Changing a minibinder against ribosome-binding factor A

The target is ribosome-binding factor A from Alphaproteobacteria.

Target sequence: MVNNFDYKINSKSKNNSTKSQRQLRVGEELRHLISNALLRESFYDQIIENNTITVTEVNVSPDLKNAKVYIMPLGGENKLEVLDSLNKSNGRIKKLISSNINLRQIPKLQFKIDETFEYAKKIENILQKIKK

Starting binder sequence: SREPERAFASLDRLVAEILEGLARGMNLRQLRRAYRIMRRARALLERLGRRFLRELRGDPEEQGRVAREIRQRRLGFEVLLNALEEMIEEAQ

Predicted complex (target, then binder):
Amino acid sequence: MVNNFDYKINSKSKNNSTKSQRQLRVGEELRHLISNALLRESFYDQIIENNTITVTEVNVSPDLKNAKVYIMPLGGENKLEVLDSLNKSNGRIKKLISSNINLRQIPKLQFKIDETFEYAKKIENILQKIKK
Amino acid sequence: SREPERAFASLDRLVAEILEGLARGMNLRQLRRAYRIMRRARALLERLGRRFLRELRGDPEEQGRVAREIRQRRLGFEVLLNALEEMIEEAQ
């Protein structure tokens, strides 16, 4: 496991994406902390409370001041409402994670929809109809 | 550059044509041809993808966007390839 993780970090540092080992480490820590906050904390927001939200990836800028947080609502429903509610809850999310991250400043969070599986799901849905 | 979008559109059209053919019914020979076409499409996606990402080294934001477009299609192509493989096995 450690060897595979180290290889991936080194491979990414060879690309023009310019991600450093610290960027990758901070991104993974943020993904974990934000995931836990969404799972364990109350947001007093019915959209957030009524949807299961997965944090799939966090990309941190080279200066560690900005972070793109990719999310996927279970079932793919209410994506825009969930996205809007998460962006409105930005300050609370930053507060909830601030005590557990070793940074001078929490990056500015921007939530985005993870579209990685959309194309595959469209194909799967069509294939299911054909097999009927 | 619009080249990645044109390449993706061409690959998407090919996938759509195969799905339409499946909806109309394909015999074993047609299924095997569709499978070969999709294997070549997968190889082309990866080859063009590597070239696009190399050409976008100076633009990390666009490179990241194109990388996500490639990843989405890779997953979709695998779904279709697996389905074609199963249909071929069932028709034998």

Nothing here rests on a binding measurement: every structure and every outcome is a computed prediction.

The first step makes L44E in the binder's second helix and Q72E in its third. Predicted binding is weaker than for the starting design, which remains the current lead. Binder L44 has no steady target contact, whereas Q72 packs against target E115 and T116 and hydrogen bonds to the E115 backbone. The variant cannot be placed reliably, but a new negative charge beside E115 is a plausible cause.

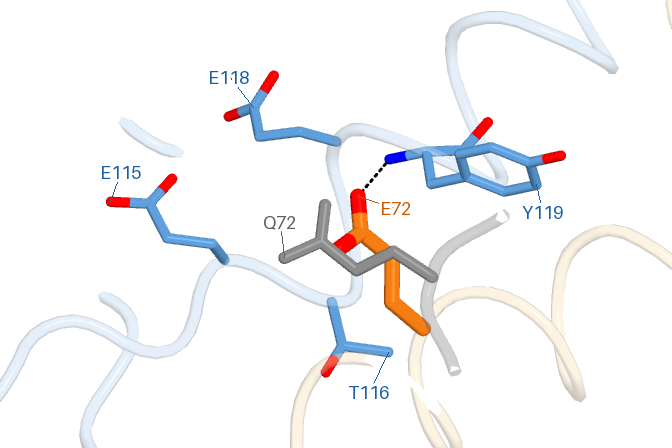
Q72E near target E115, T116, E118 and Y119, with the old side chain gray, the new one orange and target residues blue. Here and below, any dashes link polar atoms that lie close in one sampled model; only those that persist from model to model count as bonds in the text.

Step 2 combines E61I, Q72K and F77I in the third helix. The variant ranks lower and is set aside. Its docking is uncertain, so only the old contacts offer clues. Isoleucine cannot keep the salt bridge from binder E61 to target K68, nor match the flat ring that F77 lays against target Y119. Lysine may also disturb the hydrogen bond of Q72.

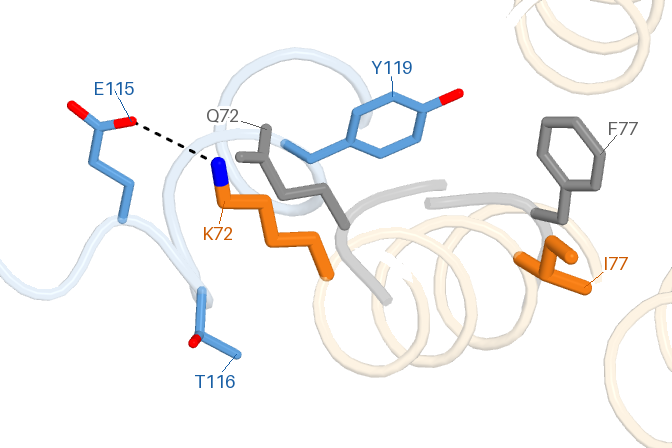
Q72K and F77I with target E115, T116 and Y119.

Step 3 introduces D12W in the first helix and G76L and V79N in the third. Together they are predicted to be strongly deleterious, and are dropped. No dependable complex emerges. Tryptophan removes the carboxylate that hydrogen bonds to target Y119, leucine adds bulk where glycine lies close to Y119, A120 and I123, and asparagine replaces a nonpolar contact with I123 and E124. Any of these could be responsible.

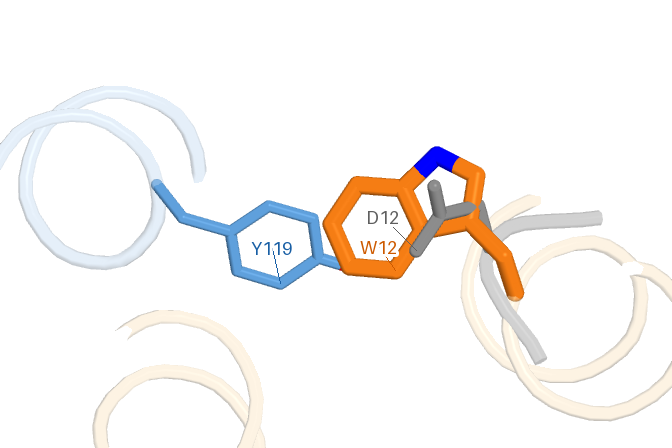
D12W beside target Y119, with the variant laid onto the earlier pose.

Step 4 pairs R57Q, in the loop before the third helix, with A83Q within that helix. This design is expected to be a much weaker binder, so the lead stands. Binder R57 only grazes target N16, while A83 rests against L127. Although the new arrangement is unresolved, a larger, polar glutamine seems a poor partner for that leucine.

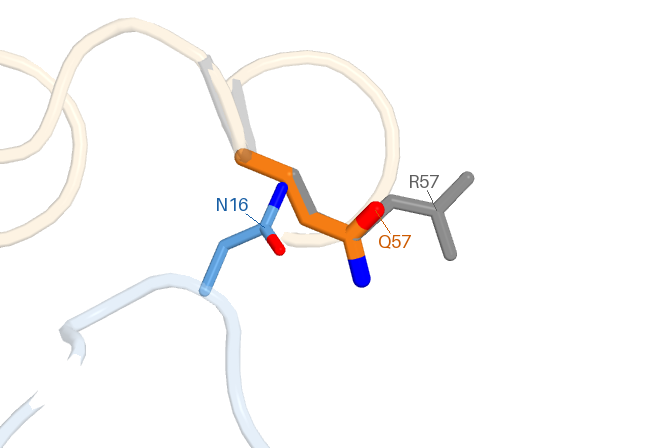
R57Q near target N16, superimposed on the earlier pose.

Step 5 makes G64H and R68K in the third helix. Predicted binding is stronger, and the variant becomes the current lead. Where glycine made no lasting contact, binder H64 hydrogen bonds to target E57 and packs against N59 and Y70. Binder K68 preserves the arginine's salt bridge to E57 and its contact with Y70. Elsewhere, binder Q63 gains a hydrogen bond to target T18, and R71 loses its bridge to E57. Histidine, a ring that can both pack and hydrogen bond, is the likelier contributor, though it is not tested alone.

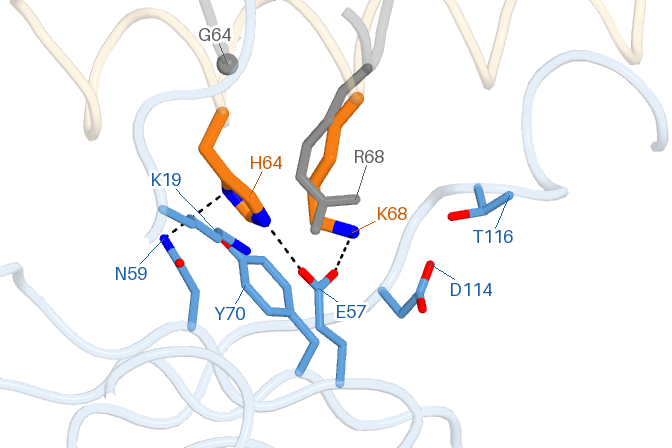
G64H and R68K among target K19, E57, N59, Y70, D114 and T116.

Step 6 tries Q63I and L75A, also in the third helix. The pair is predicted to be very harmful and is discarded. The model finds no convincing fit. Isoleucine cannot form the hydrogen bonds that Q63 makes to target T18 and the N16 backbone, and alanine is probably too short to replace L75 against T116 and F117.

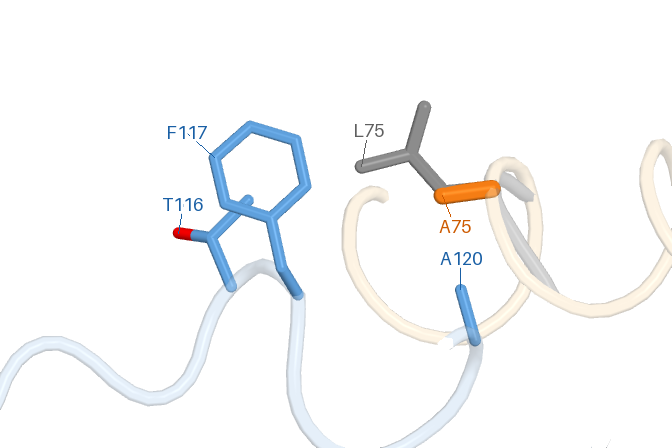
L75A with target T116, F117 and A120, overlaid on the earlier pose.

With H64R and V79I, step 7 ranks far lower, leaving the lead in place. Arginine might seem suited to target E57, but it lacks the compact ring that H64 sets against N59 and Y70. Isoleucine adds a methylene group where V79 already meets I123 and E124. Without a trustworthy structure, poor fit at either site remains conjecture.

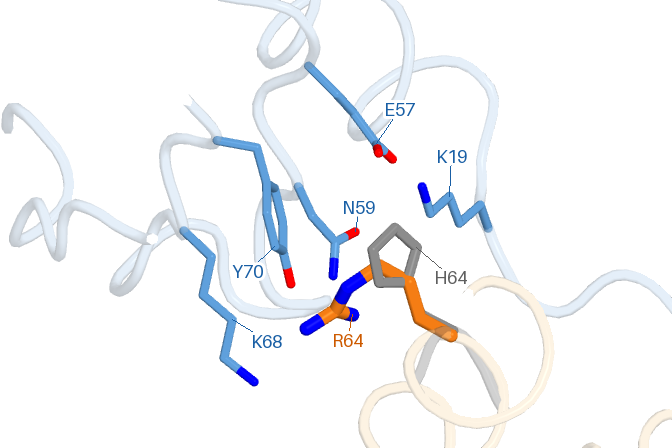
H64R among target K19, E57, N59, K68 and Y70, placed on the earlier pose.

Step 8 brings together D12E, the loop change G58E, and K68V. Predicted binding is much weaker, and none is kept. The binder's position is again uncertain. Valine gives up the salt bridge from binder K68 to target E57, and the longer glutamate at 12 may misplace the hydrogen bond to Y119. G58 only brushes target T18, but losing glycine could restrict the loop.

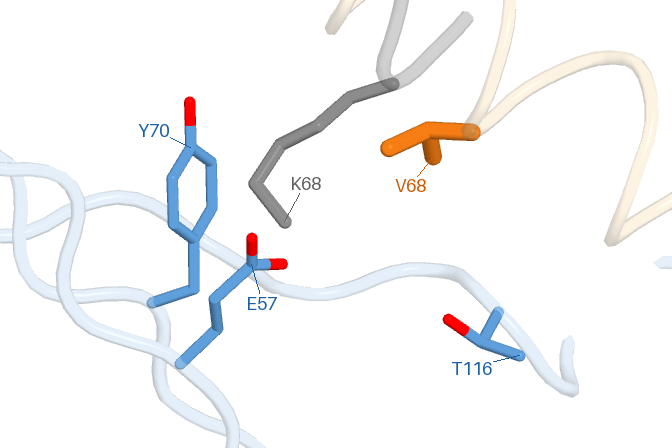
K68V with target E57, Y70 and T116.

Step 9 revisits L44E, now with Q63Y. The combination is predicted to be highly beneficial and becomes the current lead. Binder Y63 trades glutamine's hydrogen bonds to target N16 and T18 for packing against L24, a nonpolar partner suited to an aromatic ring. The binder shifts: R57 also reaches L24, while P60 packs against target S20 and the G58 backbone hydrogen bonds to it. Packing is lost between binder D12, L19 and H64 and target Y119, I123 and Y70, respectively. E44 stays clear of the target, so tyrosine probably drives the gain, and its acceptance here points to Q72E as the problem in step 1.

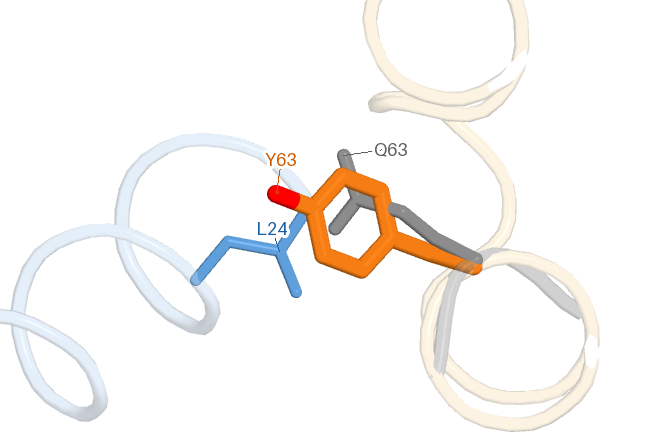
Q63Y beside target L24, with the old binder laid onto the new pose.

Step 10 applies Y63F and V79N. The result is expected to be a far weaker binder and is rejected. No reliable complex is available to explain why. Phenylalanine retains a ring that could meet target L24, though it lacks the hydroxyl. Suspicion falls more on asparagine, which also appeared in step 3 and puts a polar amide beside target I123.

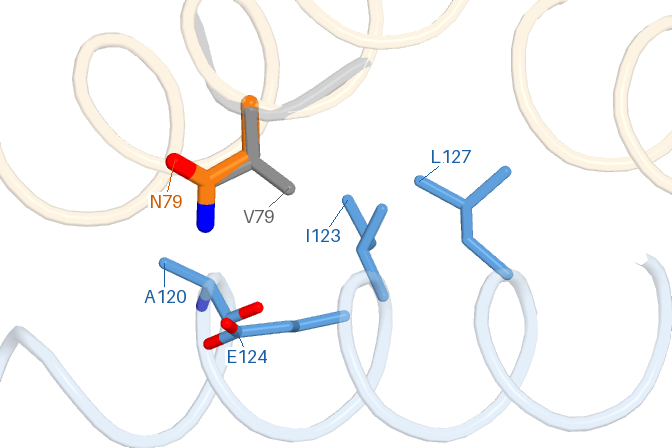
V79N among target A120, I123, E124 and L127, shown on the earlier pose.

Step 11 combines A41R in the second helix with H64R and K68M. It ranks far below the current lead and goes no further. Position 41 has no steady target contact in either form. Binder R64 forms a salt bridge with target E57 and still touches N59, but loses histidine's packing on L24 and hydrogen bond to N59. M68 still touches Y70 but cannot replace lysine's hydrogen bond to it. The loop's contacts with L24 and S20 also vanish. The new salt bridge and some gains along the first helix apparently do not compensate.

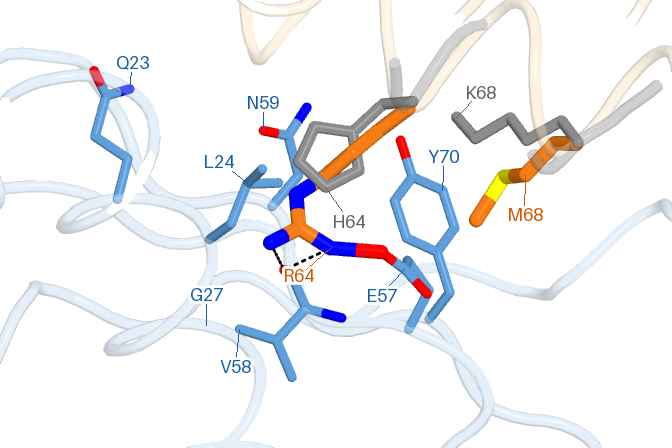
H64R and K68M with target Q23, L24, G27, E57, V58, N59 and Y70.

Step 12 changes each helix in turn, with V15L, I37A and R73H. The set is predicted to be helpful, and all three enter the current lead. Binder L15 packs against target I123, which the shorter valine only skimmed. H73 takes over arginine's contact with Y119, and position 37 remains away from the target. Closer nonpolar packing is a possible explanation, but the credit cannot be divided.

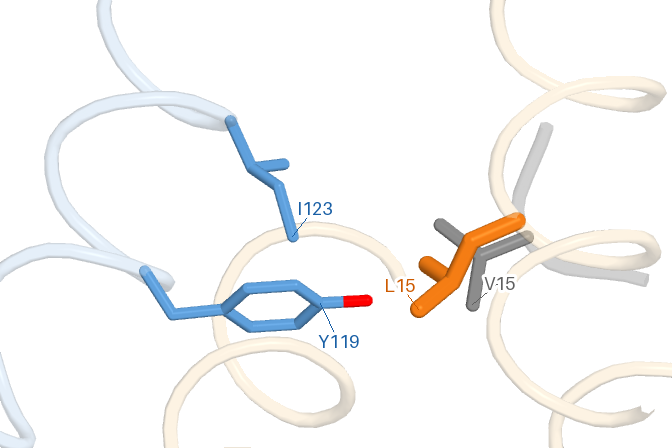
V15L beside target Y119 and I123.

Step 13 makes E86R and M87F toward the end of the third helix. The pair is predicted to be neutral and is not adopted. Binder E86 and M87 make only glancing contact with target K131 and L127, respectively. F87 now packs against K131, but R86 brings a like charge close to it. The effects may cancel, or both may be small.

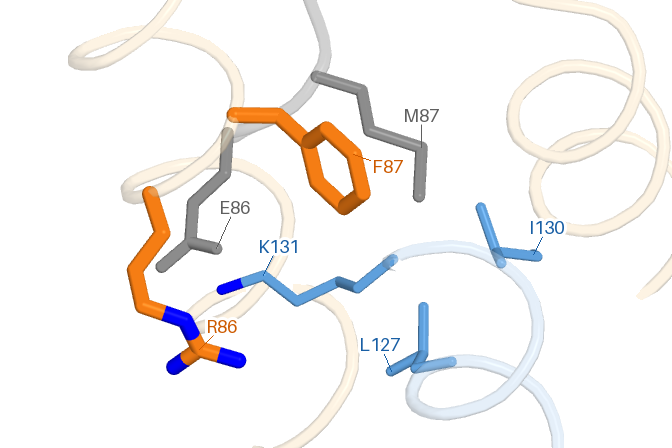
E86R and M87F near target L127, I130 and K131.

For D12E and A83L in step 14, predicted binding is much weaker, so the lead is unchanged. The variant has no well-defined placement. Glutamate keeps the charge of D12 but may overreach its partner, target Y119. Leucine suits target L127 chemically, yet may not fit where alanine does. Together with step 4, this suggests limited room at binder position 83.

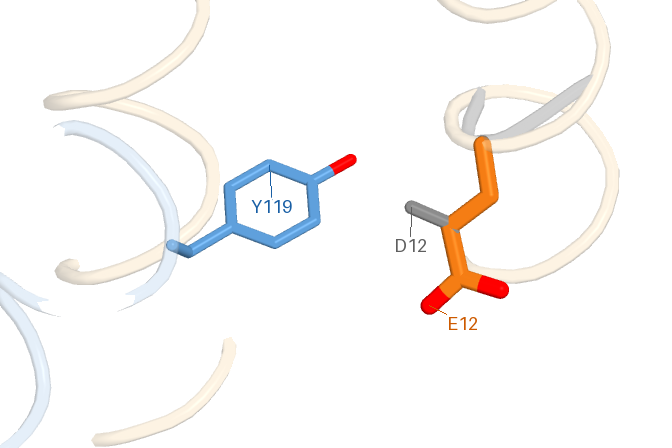
D12E beside target Y119, laid onto the earlier pose.

Step 15 reverses an earlier change with L15V and adds E86K. These are predicted to be harmless but bring no gain, and the lead is retained. Binder V15 now packs against target I123 as leucine does, while K86 loses glutamate's faint contact with K131. Leucine at 15 therefore seems dispensable, which weakens the packing explanation for step 12.

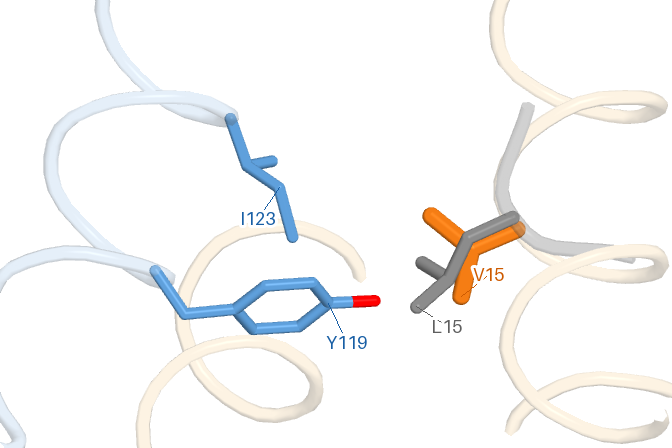
L15V with target Y119 and I123.

Step 16 makes H73R and L75I. The pair is predicted to be deleterious and is left behind. Binder R73 touches target Y119 as histidine does, but I75 leaves T116 and F117 for M72 and A120. Branching close to the backbone may redirect this side chain, so similar greasiness need not mean similar fit. The loss of histidine could also contribute.

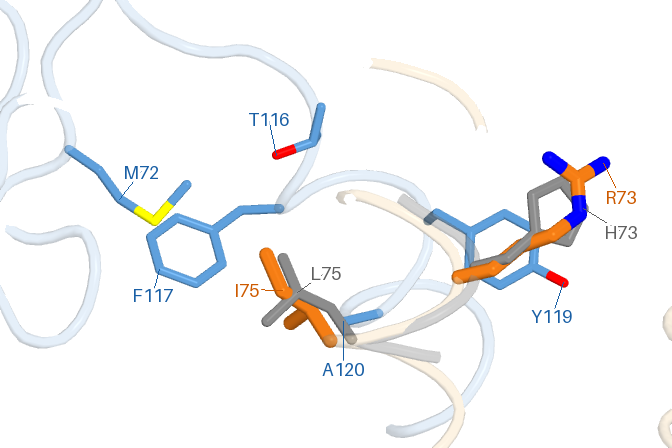
H73R and L75I among target M72, T116, F117, Y119 and A120.

With R57S and Q72R, step 17 ranks about level with the current lead, which is kept. Serine loosens the binder loop's contact with target L24, while R72 packs against T116 and Y119 as glutamine does. Binder L75 gains target M72, but K68 loses Y70 and H73 loses Y119. Positive charge at 72 thus appears tolerable, making E61I or F77I the likelier liability in step 2.

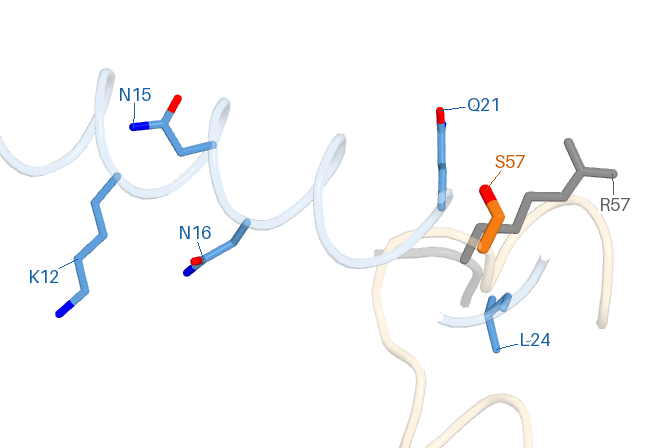
R57S near target K12, N15, N16, Q21 and L24.

Step 18 introduces H64M and L75K. This variant is expected to be a much weaker binder and is not retained. Binder M64 still touches target E57 and N59, but loses the hydrogen bond to E57 and the packing on L24. K75 hydrogen bonds to T116, yet places a charged side chain against nonpolar F117. Binder K68 and R71 also lose their contacts with target Y70 and T56, respectively. Either change could account for the decline.

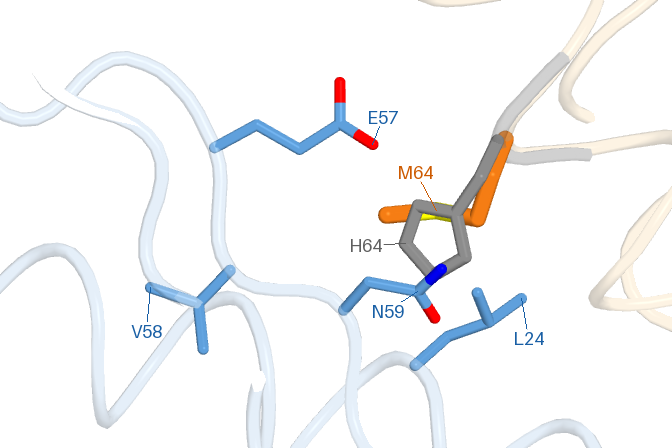
H64M with target L24, E57, V58 and N59.

The best design overall comes from step 12 and carries V15L, I37A, L44E, Q63Y, G64H, R68K and R73H. It has a confidently modelled interface, and its predicted binding is much stronger than at the start.

Final binder sequence: SREPERAFASLDRLLAEILEGLARGMNLRQLRRAYRAMRRARAELERLGRRFLRELRGDPEEYHRVAKEIRQHRLGFEVLLNALEEMIEEAQ

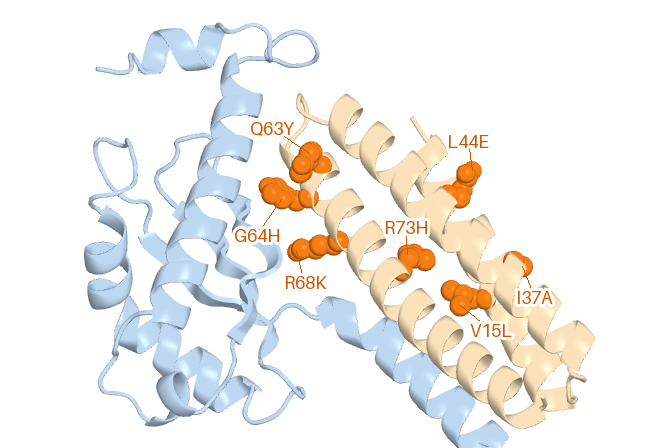
The whole final complex, with the target pale blue, the binder pale orange and side chains that differ from the start as orange spheres.

The predictions favor a binder that covers two neighboring regions. Along the target helix from T116 to I130, they favor closely fitted nonpolar side chains: binder L75 on T116 and F117, V79 on A120, I123 and E124, L80 and a small A83 on L127, and L19, L22 and A23 along I126, L127 and I130. Leucine or valine serves at 15. Target Y119 takes a hydrogen bond from the short binder D12, with Q72 and H73 packed alongside.

Around target L24 and the nearby strands, the predictions favor rings and polar partners: binder Y63 on L24, H64 spanning L24, E57 and N59, K68 hydrogen bonding to Y70, and R71 pairing with E57 and D114. Binder G58 and P60 sit against S20.

Since every step changes several residues, the cautions are inferences. The predictions argue against replacing binder D12, H64, L75 or V79, even with similar residues, and against enlarging A83, making 68 nonpolar or making 72 acidic. Binder positions 57 and 86 appear more forgiving.